# Shaping a minibinder against a peptidoglycan recognition protein

The target is a protein of the peptidoglycan recognition protein family from Enterobacterales, or possibly one domain of it.

Target sequence: MSELNQGKIEKINAIVLHRTNSSTKESALSSFKSGIGTHFLIDKNGDIYQTAGLSTYVYQIGFIQARCENDKACTSMDKKILNKINAQKHKSYSKIFEEIHEYEILKKYPIRYPYNGDAVGIEVVAKYHKNTKTWEASTNEQKKSVNKLVDILINIYELTNEDVYEHDKIGHKTAGEGKGLYITD

The binder, a 68-residue helical miniprotein, starts as: MSIKERFRKKRREVAERFEAAGSEDEFTSVVIKIIYDAVRTDPSSEEYKYYKELLNLIKEYLRKRRRR

Modelled complex:
Amino acid sequence: MSELNQGKIEKINAIVLHRTNSSTKESALSSFKSGIGTHFLIDKNGDIYQTAGLSTYVYQIGFIQARCENDKACTSMDKKILNKINAQKHKSYSKIFEEIHEYEILKKYPIRYPYNGDAVGIEVVAKYHKNTKTWEASTNEQKKSVNKLVDILINIYELTNEDVYEHDKIGHKTAGEGKGLYITD
Amino acid sequence: MSIKERFRKKRREVAERFEAAGSEDEFTSVVIKIIYDAVRTDPSSEEYKYYKELLNLIKEYLRKRRRR
Repeated sequence: MSELNQGKIEKINAIVLHRTNSSTKESALSSFKSGIGTHFLIDKNGDIYQTAGLSTYVYQIGFIQARCENDKACTSMDKKILNKINAQKHKSYSKIFEEIHEYEILKKYPIRYPYNGDAVGIEVVAKYHKNTKTWEASTNEQKKSVNKLVDILINIYELTNEDVYEHDKIGHKTAGEGKGLYITD
Repeated sequence: MSIKERFRKKRREVAERFEAAGSEDEFTSVVIKIIYDAVRTDPSSEEYKYYKELLNLIKEYLRKRRRR
């Protein structure tokens, strides 16, 4: 889908797993036409659709978190800069998230999380239920397709399982969006 | 045609598309087709063994394009 292509990827460092928050692939594909989506979409029956080329980046991840804070590995320079950004009481949360992201993307992977410019996105058709705060469970066909696709991508781009990320763990998304989609056992 | 002969033909096609491709995008259309076929193949089958070999060849071509 040409609407998703935002520019060239120089190197693929990572795979990021998403859920659509839609009940059908058609609804998800319609949303992708707005220019926000992933490289692959996996329907409830396990069918895989390529929605963007592998040499291009797409708007999928949004603002990334500071990896060093989550890993308890910030340098003194990281702490100085991140504390200064977070201390800005007059700015909105979205502006703070943006400033953290802009600082993080100056770092080399894997010191930072992957961002739109160096990741392949995989999106699984699943709906989020606000009333129970739960995601629709992956079908067996979806689980098989995710595992096969991720294992192939890991092999051809020389990644490891540590290069597979859950969108909600590295960005600012609904909890569990990427949880349980890729199972290494 | 035997499985071995079919995959020798596929390997030749991949090599030709790599040499002919003016950009990585042109080559990655072949990569995607092979990914789709491999995902639809039973991982325990003899046919999948040949897909794994083909994917390893693709990995080598992608390494060549990504080197600085």

The site centres on a target helix bearing hydrophobic Leu149, Ile152, Leu153, Ile156 and Tyr157, bordered by polar Lys148, Asp151 and Asn155, with Glu158 just beyond. Nearby strands supply Phe40, Ile48 and Gln50, and a loop adds Gly53, Leu54 and Ser55. The binder meets this surface mainly with its second and third helices.

All structures and effects of edits here are computed, not measured. Each round edits the parent sequence, meaning the best binder so far.

## The target helix and the binder's loop

Problem: In the starting binder, Glu24 rests against target Ser55, Leu55 covers target Ile152 and Ile156, and Arg66 forms a salt bridge with target Glu158. Could E24S/L55N/R66L boost binding?

Solution: No, it is predicted to reduce binding, and no reliable pose emerges. Losing a hydrophobic contact and a charge pair may contribute, but the edits cannot be judged separately.

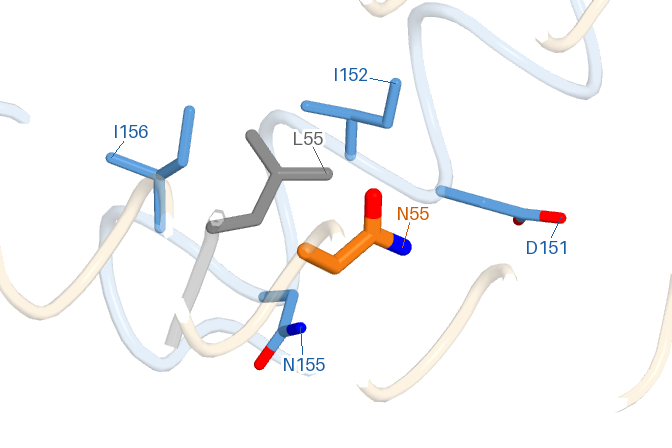
L55N is shown by target Asp151, Ile152, Asn155 and Ile156, with the old side chain gray, the new one orange and target residues blue. The close-ups each come from a single predicted structure, whose polar contacts are dashed; the description keeps to bonds found in a majority of the models.

Problem: Pro43, in the loop after the binder's second helix, leans on target Lys148. What is the effect of P43L on binding?

Solution: Positive, by a large predicted margin, so P43L joins the parent sequence. Leu43 itself makes no lasting contact. Instead the binder shifts, and its Asp25 reaches target Gly53 and hydrogen-bonds to the backbone of target Leu54 and Ser55, while some contacts with target Gln50 disappear. Proline restricts the backbone, so replacing it may let the helices settle differently.

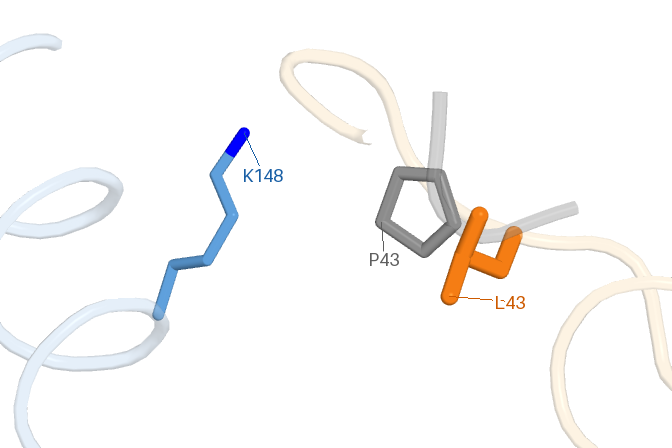
P43L is shown beside target Lys148.

Problem: Binder Thr28 now grazes target Leu54 and Tyr157, and binder Leu55 lies against target Ile152 and Asn155. The binder's own Leu54 has no regular partner on the target. We need a binder at least as good as the parent sequence. Does T28N/L54Y/L55A clear that bar?

Solution: No, it is predicted to fall far short. With no dependable placement of the binder, contacts cannot tell us which edit is responsible.

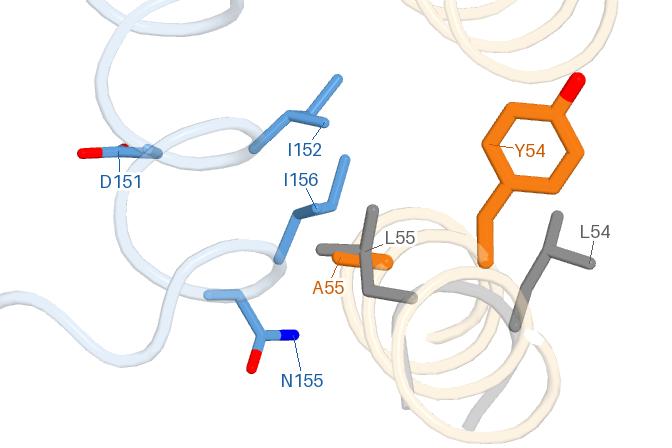
L55A and L54Y are shown with target Asp151, Ile152, Asn155 and Ile156.

Problem: The binder's Ile3 in the first helix, Leu43 and Ser44 in the loop, and Lys64 in the third helix all lack consistent target contacts. What would you expect from I3L/L43I/S44T/K64R?

Solution: Expect much weaker binding. The new residues also stay off the target, yet binder Ile32 and Leu62 both lose target Ile156. Isoleucine and threonine branch close to the backbone and may constrain the loop, though that is only a guess.

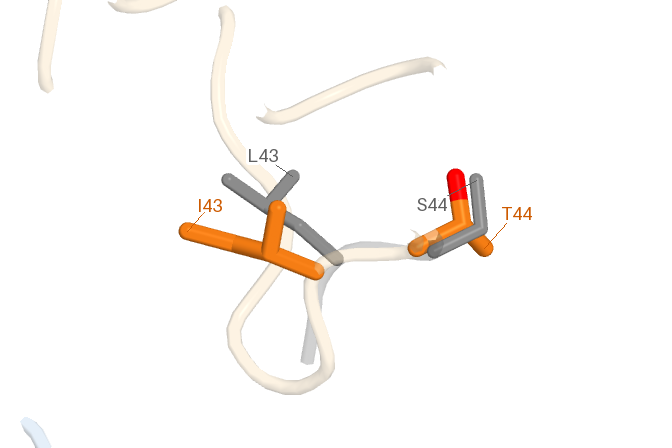
L43I and S44T are shown with no target residue near enough to draw.

Problem: Binder Tyr36 contacts target Ile48, Ser145 and Lys148, hydrogen-bonding to the latter two. Binder Val39 also holds that lysine, Thr41 brushes it, and Leu62 sits on target Ile156 and Tyr157. How is binding affected by Y36V/V39Q/T41Q/L62M?

Solution: Negatively, and strongly so in the prediction. The binder's Gln39 and Met62 keep the old contacts, but Gln41 has none and Val36 retains only target Ile48. Losing tyrosine's reach and hydroxyl may hurt in this pose, as may putting polar glutamine beside a hydrophobic patch.

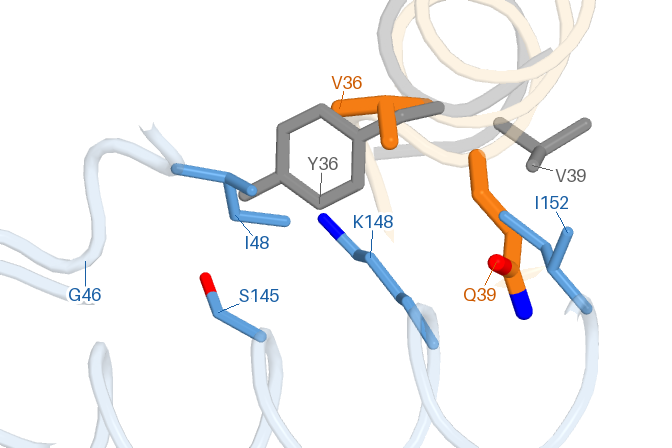
Y36V and V39Q are shown near target Ile48, Ser145, Lys148 and Ile152.

## The second helix, facing the target's strands and loop

Problem: The parent sequence still carries only P43L. Its Ile32 and Ile58 press on target Ile156, and its Leu55 on target Ile152 and Asn155. How does I32E/L55G/I58A compare with it in affinity?

Solution: It is predicted to outperform the parent sequence by far, and all three edits are carried forward. The binder moves again. Its Glu32 hydrogen-bonds to target Gln50 and the backbone of target Leu54, lying against both residues. Binder Gly55 skims the surface, Ala58 and Val31 meet target Ile156, and Thr28 settles on target Leu54 and Ser55. The carboxylate plausibly anchors the new pose while the smaller residues make room, but no edit is tested alone.

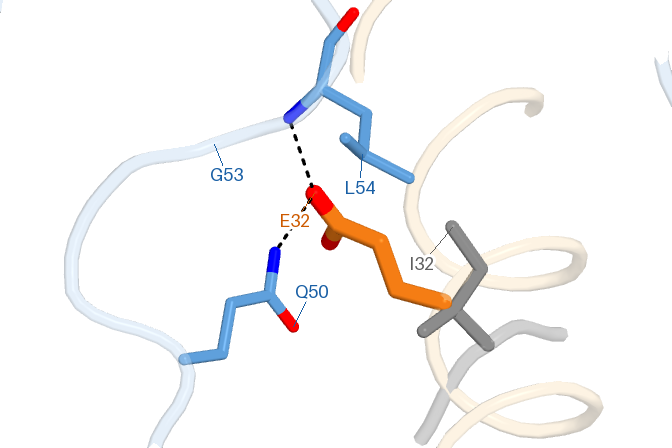
I32E is shown with target Gln50, Gly53 and Leu54, the old binder laid onto the new pose.

Problem: One helical turn along, binder Ile35 nestles against target Ile152 and Ile156. Could I35V boost binding?

Solution: No, predicted binding stays about level, and Ile35 remains. Binder Val35 touches target Phe40 and Ile152, while Val31 picks up target Tyr157. This hydrophobic patch seems to accommodate a slightly smaller side chain with the same branching.

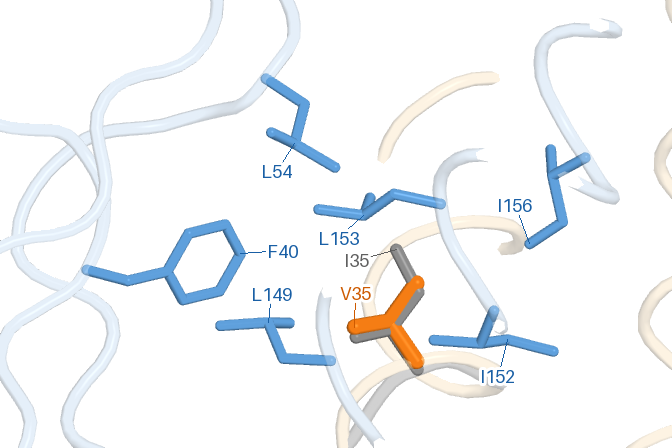
I35V is shown among target Phe40, Ile152, Leu153 and Ile156.

Problem: Binder Thr28 sits against Leu54 and Ser55 of the target loop. What does T28W do to binding?

Solution: Weakens it, according to the prediction. Binder Trp28 keeps both partners and adds target Tyr157, and binder Glu24 pairs with target Lys8. However, binder Asp25 loses its hydrogen bond to target Ser55, and Leu62 leaves target Ile156. The bulky ring probably disturbs the fit, so added contact need not mean improvement.

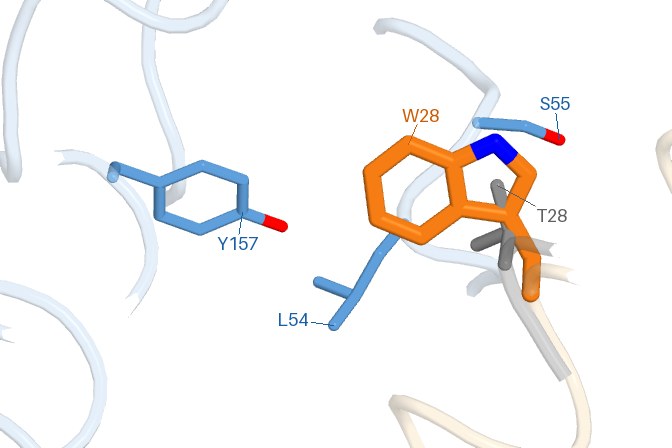
T28W is shown with target Leu54, Ser55 and Tyr157.

Problem: Binder Thr28 and Glu32 hold the target loop and Gln50. Binder Val39 fits among target Ile48, Lys148 and Leu149, and Arg40 hydrogen-bonds to the backbone of target Ile48. Is T28V/E32T/V39T/R40Q at least as good as the parent sequence?

Solution: No, its predicted binding falls short. The binder's Val28 and Thr39 keep their neighbours, but Thr32 hardly reaches target Gln50, and Gln40 bonds through its own backbone to target Lys148 instead. Threonine looks too short to replace glutamate's hydrogen bonds, a likely but unproven cause.

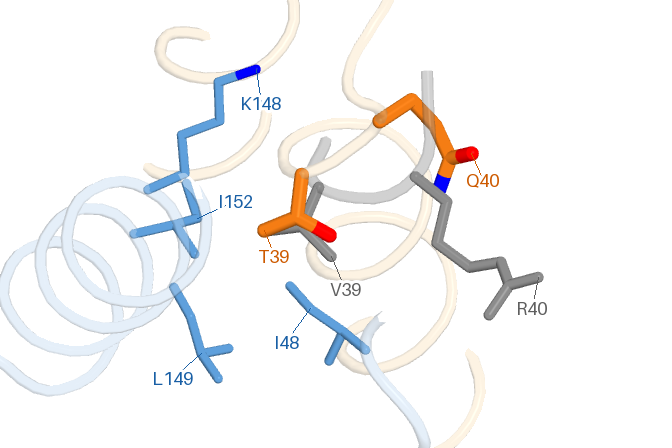
V39T and R40Q are shown with target Ile48, Lys148, Leu149 and Ile152.

## The hydrophobic centre and its polar rim

Problem: On the binder's third helix, Asn56 hydrogen-bonds to target Asn155. What would you expect if N56D were applied?

Solution: Expect roughly unchanged binding, so the edit is not kept. Binder Asp56 still bonds to target Asn155, presumably because aspartate is similar in size and can also accept a hydrogen bond.

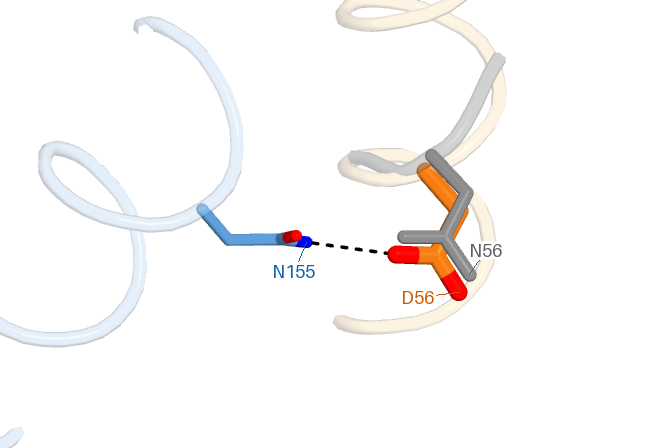
N56D is shown beside target Asn155.

Problem: Binder Asp25 hydrogen-bonds to target Ser55, Val31 rests on target Ile156, and Arg66 lightly touches target Lys11, Tyr157 and Glu158. How is binding affected by D25S/V31W/R66L?

Solution: Very negatively, the prediction suggests, and no trustworthy pose results. Tryptophan may be too large for valine's place, although the two lost charges could also matter.

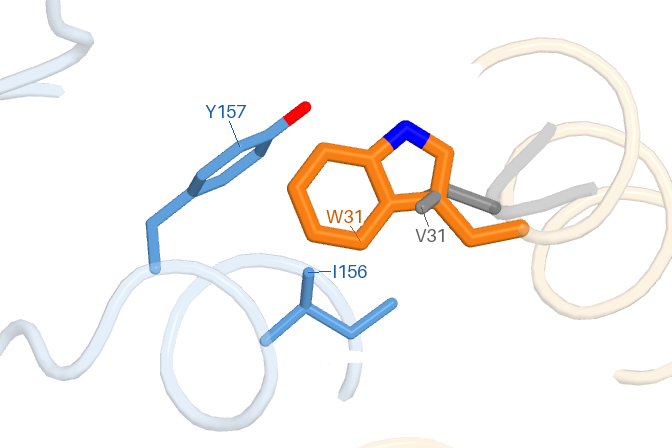
V31W is shown with target Ile156 and Tyr157.

Problem: Binder Ile35 contacts target Ile152 and Ile156, Arg40 bonds to the backbone of target Ile48, and Arg63 forms a salt bridge with target Glu158. How does I35L/R40Q/R63H compare with the parent sequence in affinity?

Solution: It is predicted to fall far short. Binder Leu35 trades target Ile156 for Leu153, Gln40 again gives up the bond to target Ile48, and His63 offers target Glu158 a hydrogen bond but no salt bridge. Binder Leu62 also slips off target Ile156. Altered packing and the loss of both arginines may share the blame.

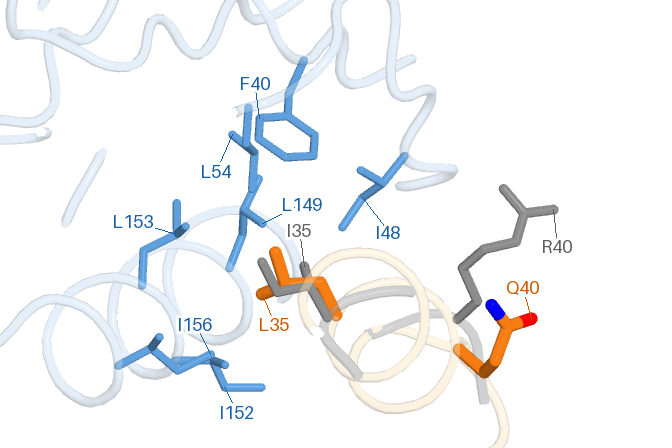
I35L and R40Q are shown among target Phe40, Ile48, Ile152, Leu153 and Ile156.

Problem: Binder Ile34 just reaches target Ile156, and Ala38 lies against target Ile152. Binder Asn56 and Arg63 engage target Asn155 and Glu158, respectively. Could I34V/A38R/N56T/R63K boost binding?

Solution: No, it is expected to reduce binding sharply. The binder's Val34, Arg38 and Lys63 keep the same partners, while Thr56 loses the hydrogen bond. That loss may contribute, as may placing a long, charged arginine against hydrophobic target Ile152.

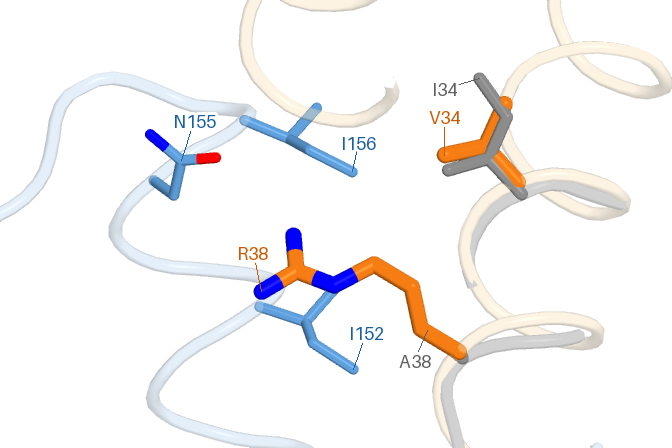
A38R and I34V are shown with target Ile152, Asn155 and Ile156.

Problem: At one end of the binder's second helix, Asp25 and Thr28 hold the target loop. At the other, Val39 meets target Ile48, Lys148 and Leu149. What is the effect of D25M/T28F/V39Q?

Solution: Negative, with a large predicted drop and no convincing pose. Methionine cannot reproduce aspartate's hydrogen bonding, and both an aromatic residue at position 28 and glutamine at 39 appear in earlier setbacks. Any of the three could be responsible.

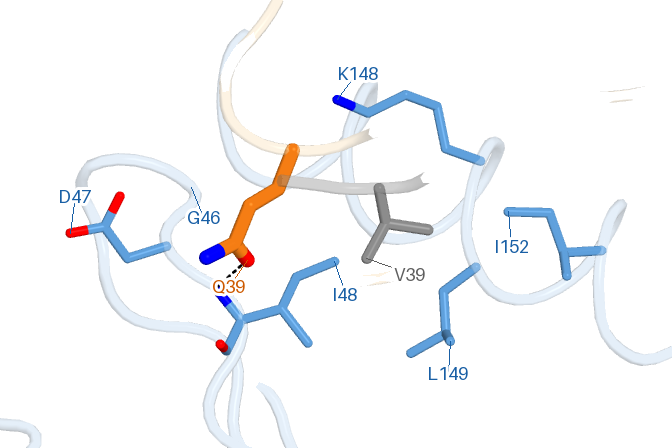
V39Q is shown near target Ile48, Lys148, Leu149 and Ile152.

Problem: In the current pose, binder Tyr36 has no stable target contact. Binder Asn56 and Lys59 hydrogen-bond to target Asn155, Lys59 also lies along target Ile156 and Glu158, and Arg63 pairs with that glutamate. With the parent sequence as the bar, does Y36M/N56R/K59N/R63K clear it?

Solution: Yes, and it is predicted to surpass it, so all four edits are kept. Binder Met36 tucks against target Phe40 and Ile48. Binder Arg56 and Asn59 hydrogen-bond to the backbones of target Asn155 and Ile156, respectively, and both Arg56 and Lys63 form salt bridges with target Glu158. Binder Tyr48 gains target Lys148, though some packing on target Ile152 and Ile156 is lost. Flexible methionine may suit the strand surface, while the polar edits may satisfy free carbonyls at the target helix's end. Their separate contributions are unknown.

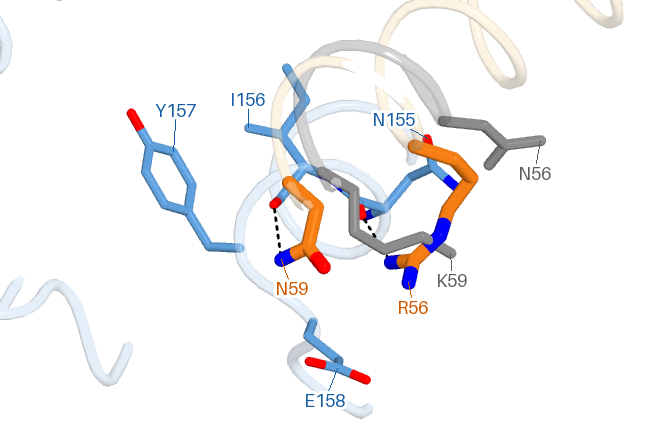
K59N and N56R are shown with target Asn155, Ile156, Tyr157 and Glu158.

## The whole interface

The best design overall carries I32E/Y36M/P43L/L55G/N56R/I58A/K59N/R63K and is predicted to bind far better than the start.

Final sequence: MSIKERFRKKRREVAERFEAAGSEDEFTSVVEKIIMDAVRTDLSSEEYKYYKELGRLANEYLKKRRRR

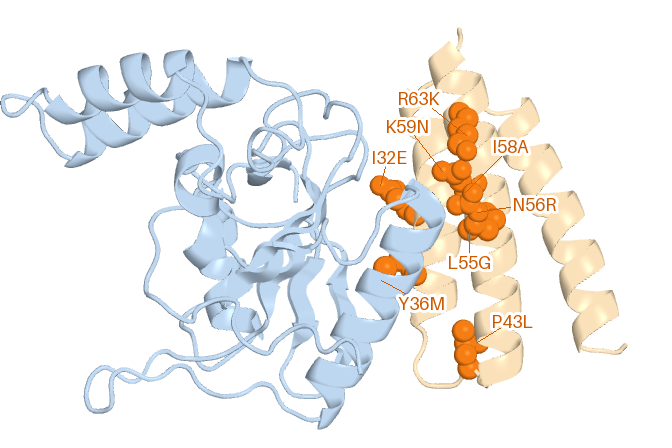
The final complex is shown with the target pale blue, the binder pale orange and side chains that differ from the start as orange spheres.

What does this target want from a binder? The predictions favor a hydrophobic centre of modest side chains. The binder's Val31, Ile35, Ala38 and Val39 face the target helix, and Met36 covers target Phe40 and Ile48. Valine serves about equally well at position 35.

Around that centre, they favor polar groups with enough reach. On one side, binder Asp25 and Glu32 hydrogen-bond to the target's loop and Gln50, with compact Thr28 between them. On the other, binder Tyr48 and Lys52 engage target Asp151, Arg56 and Asn59 bond to the target backbone, and positive charges at 56 and 63 meet target Glu158. Residues with little target contact can matter too: leucine is favored over proline at binder position 43, and small residues at 55 and 58 do well in company with Glu32.

The predictions disfavor tryptophan at binder position 28. Less certainly, because these changes come only in combinations, they also argue against bulk at 31 or 38, polar residues at 39, isoleucine and threonine at 43 and 44, and giving up Asp25, Glu32, Arg40 or Arg66.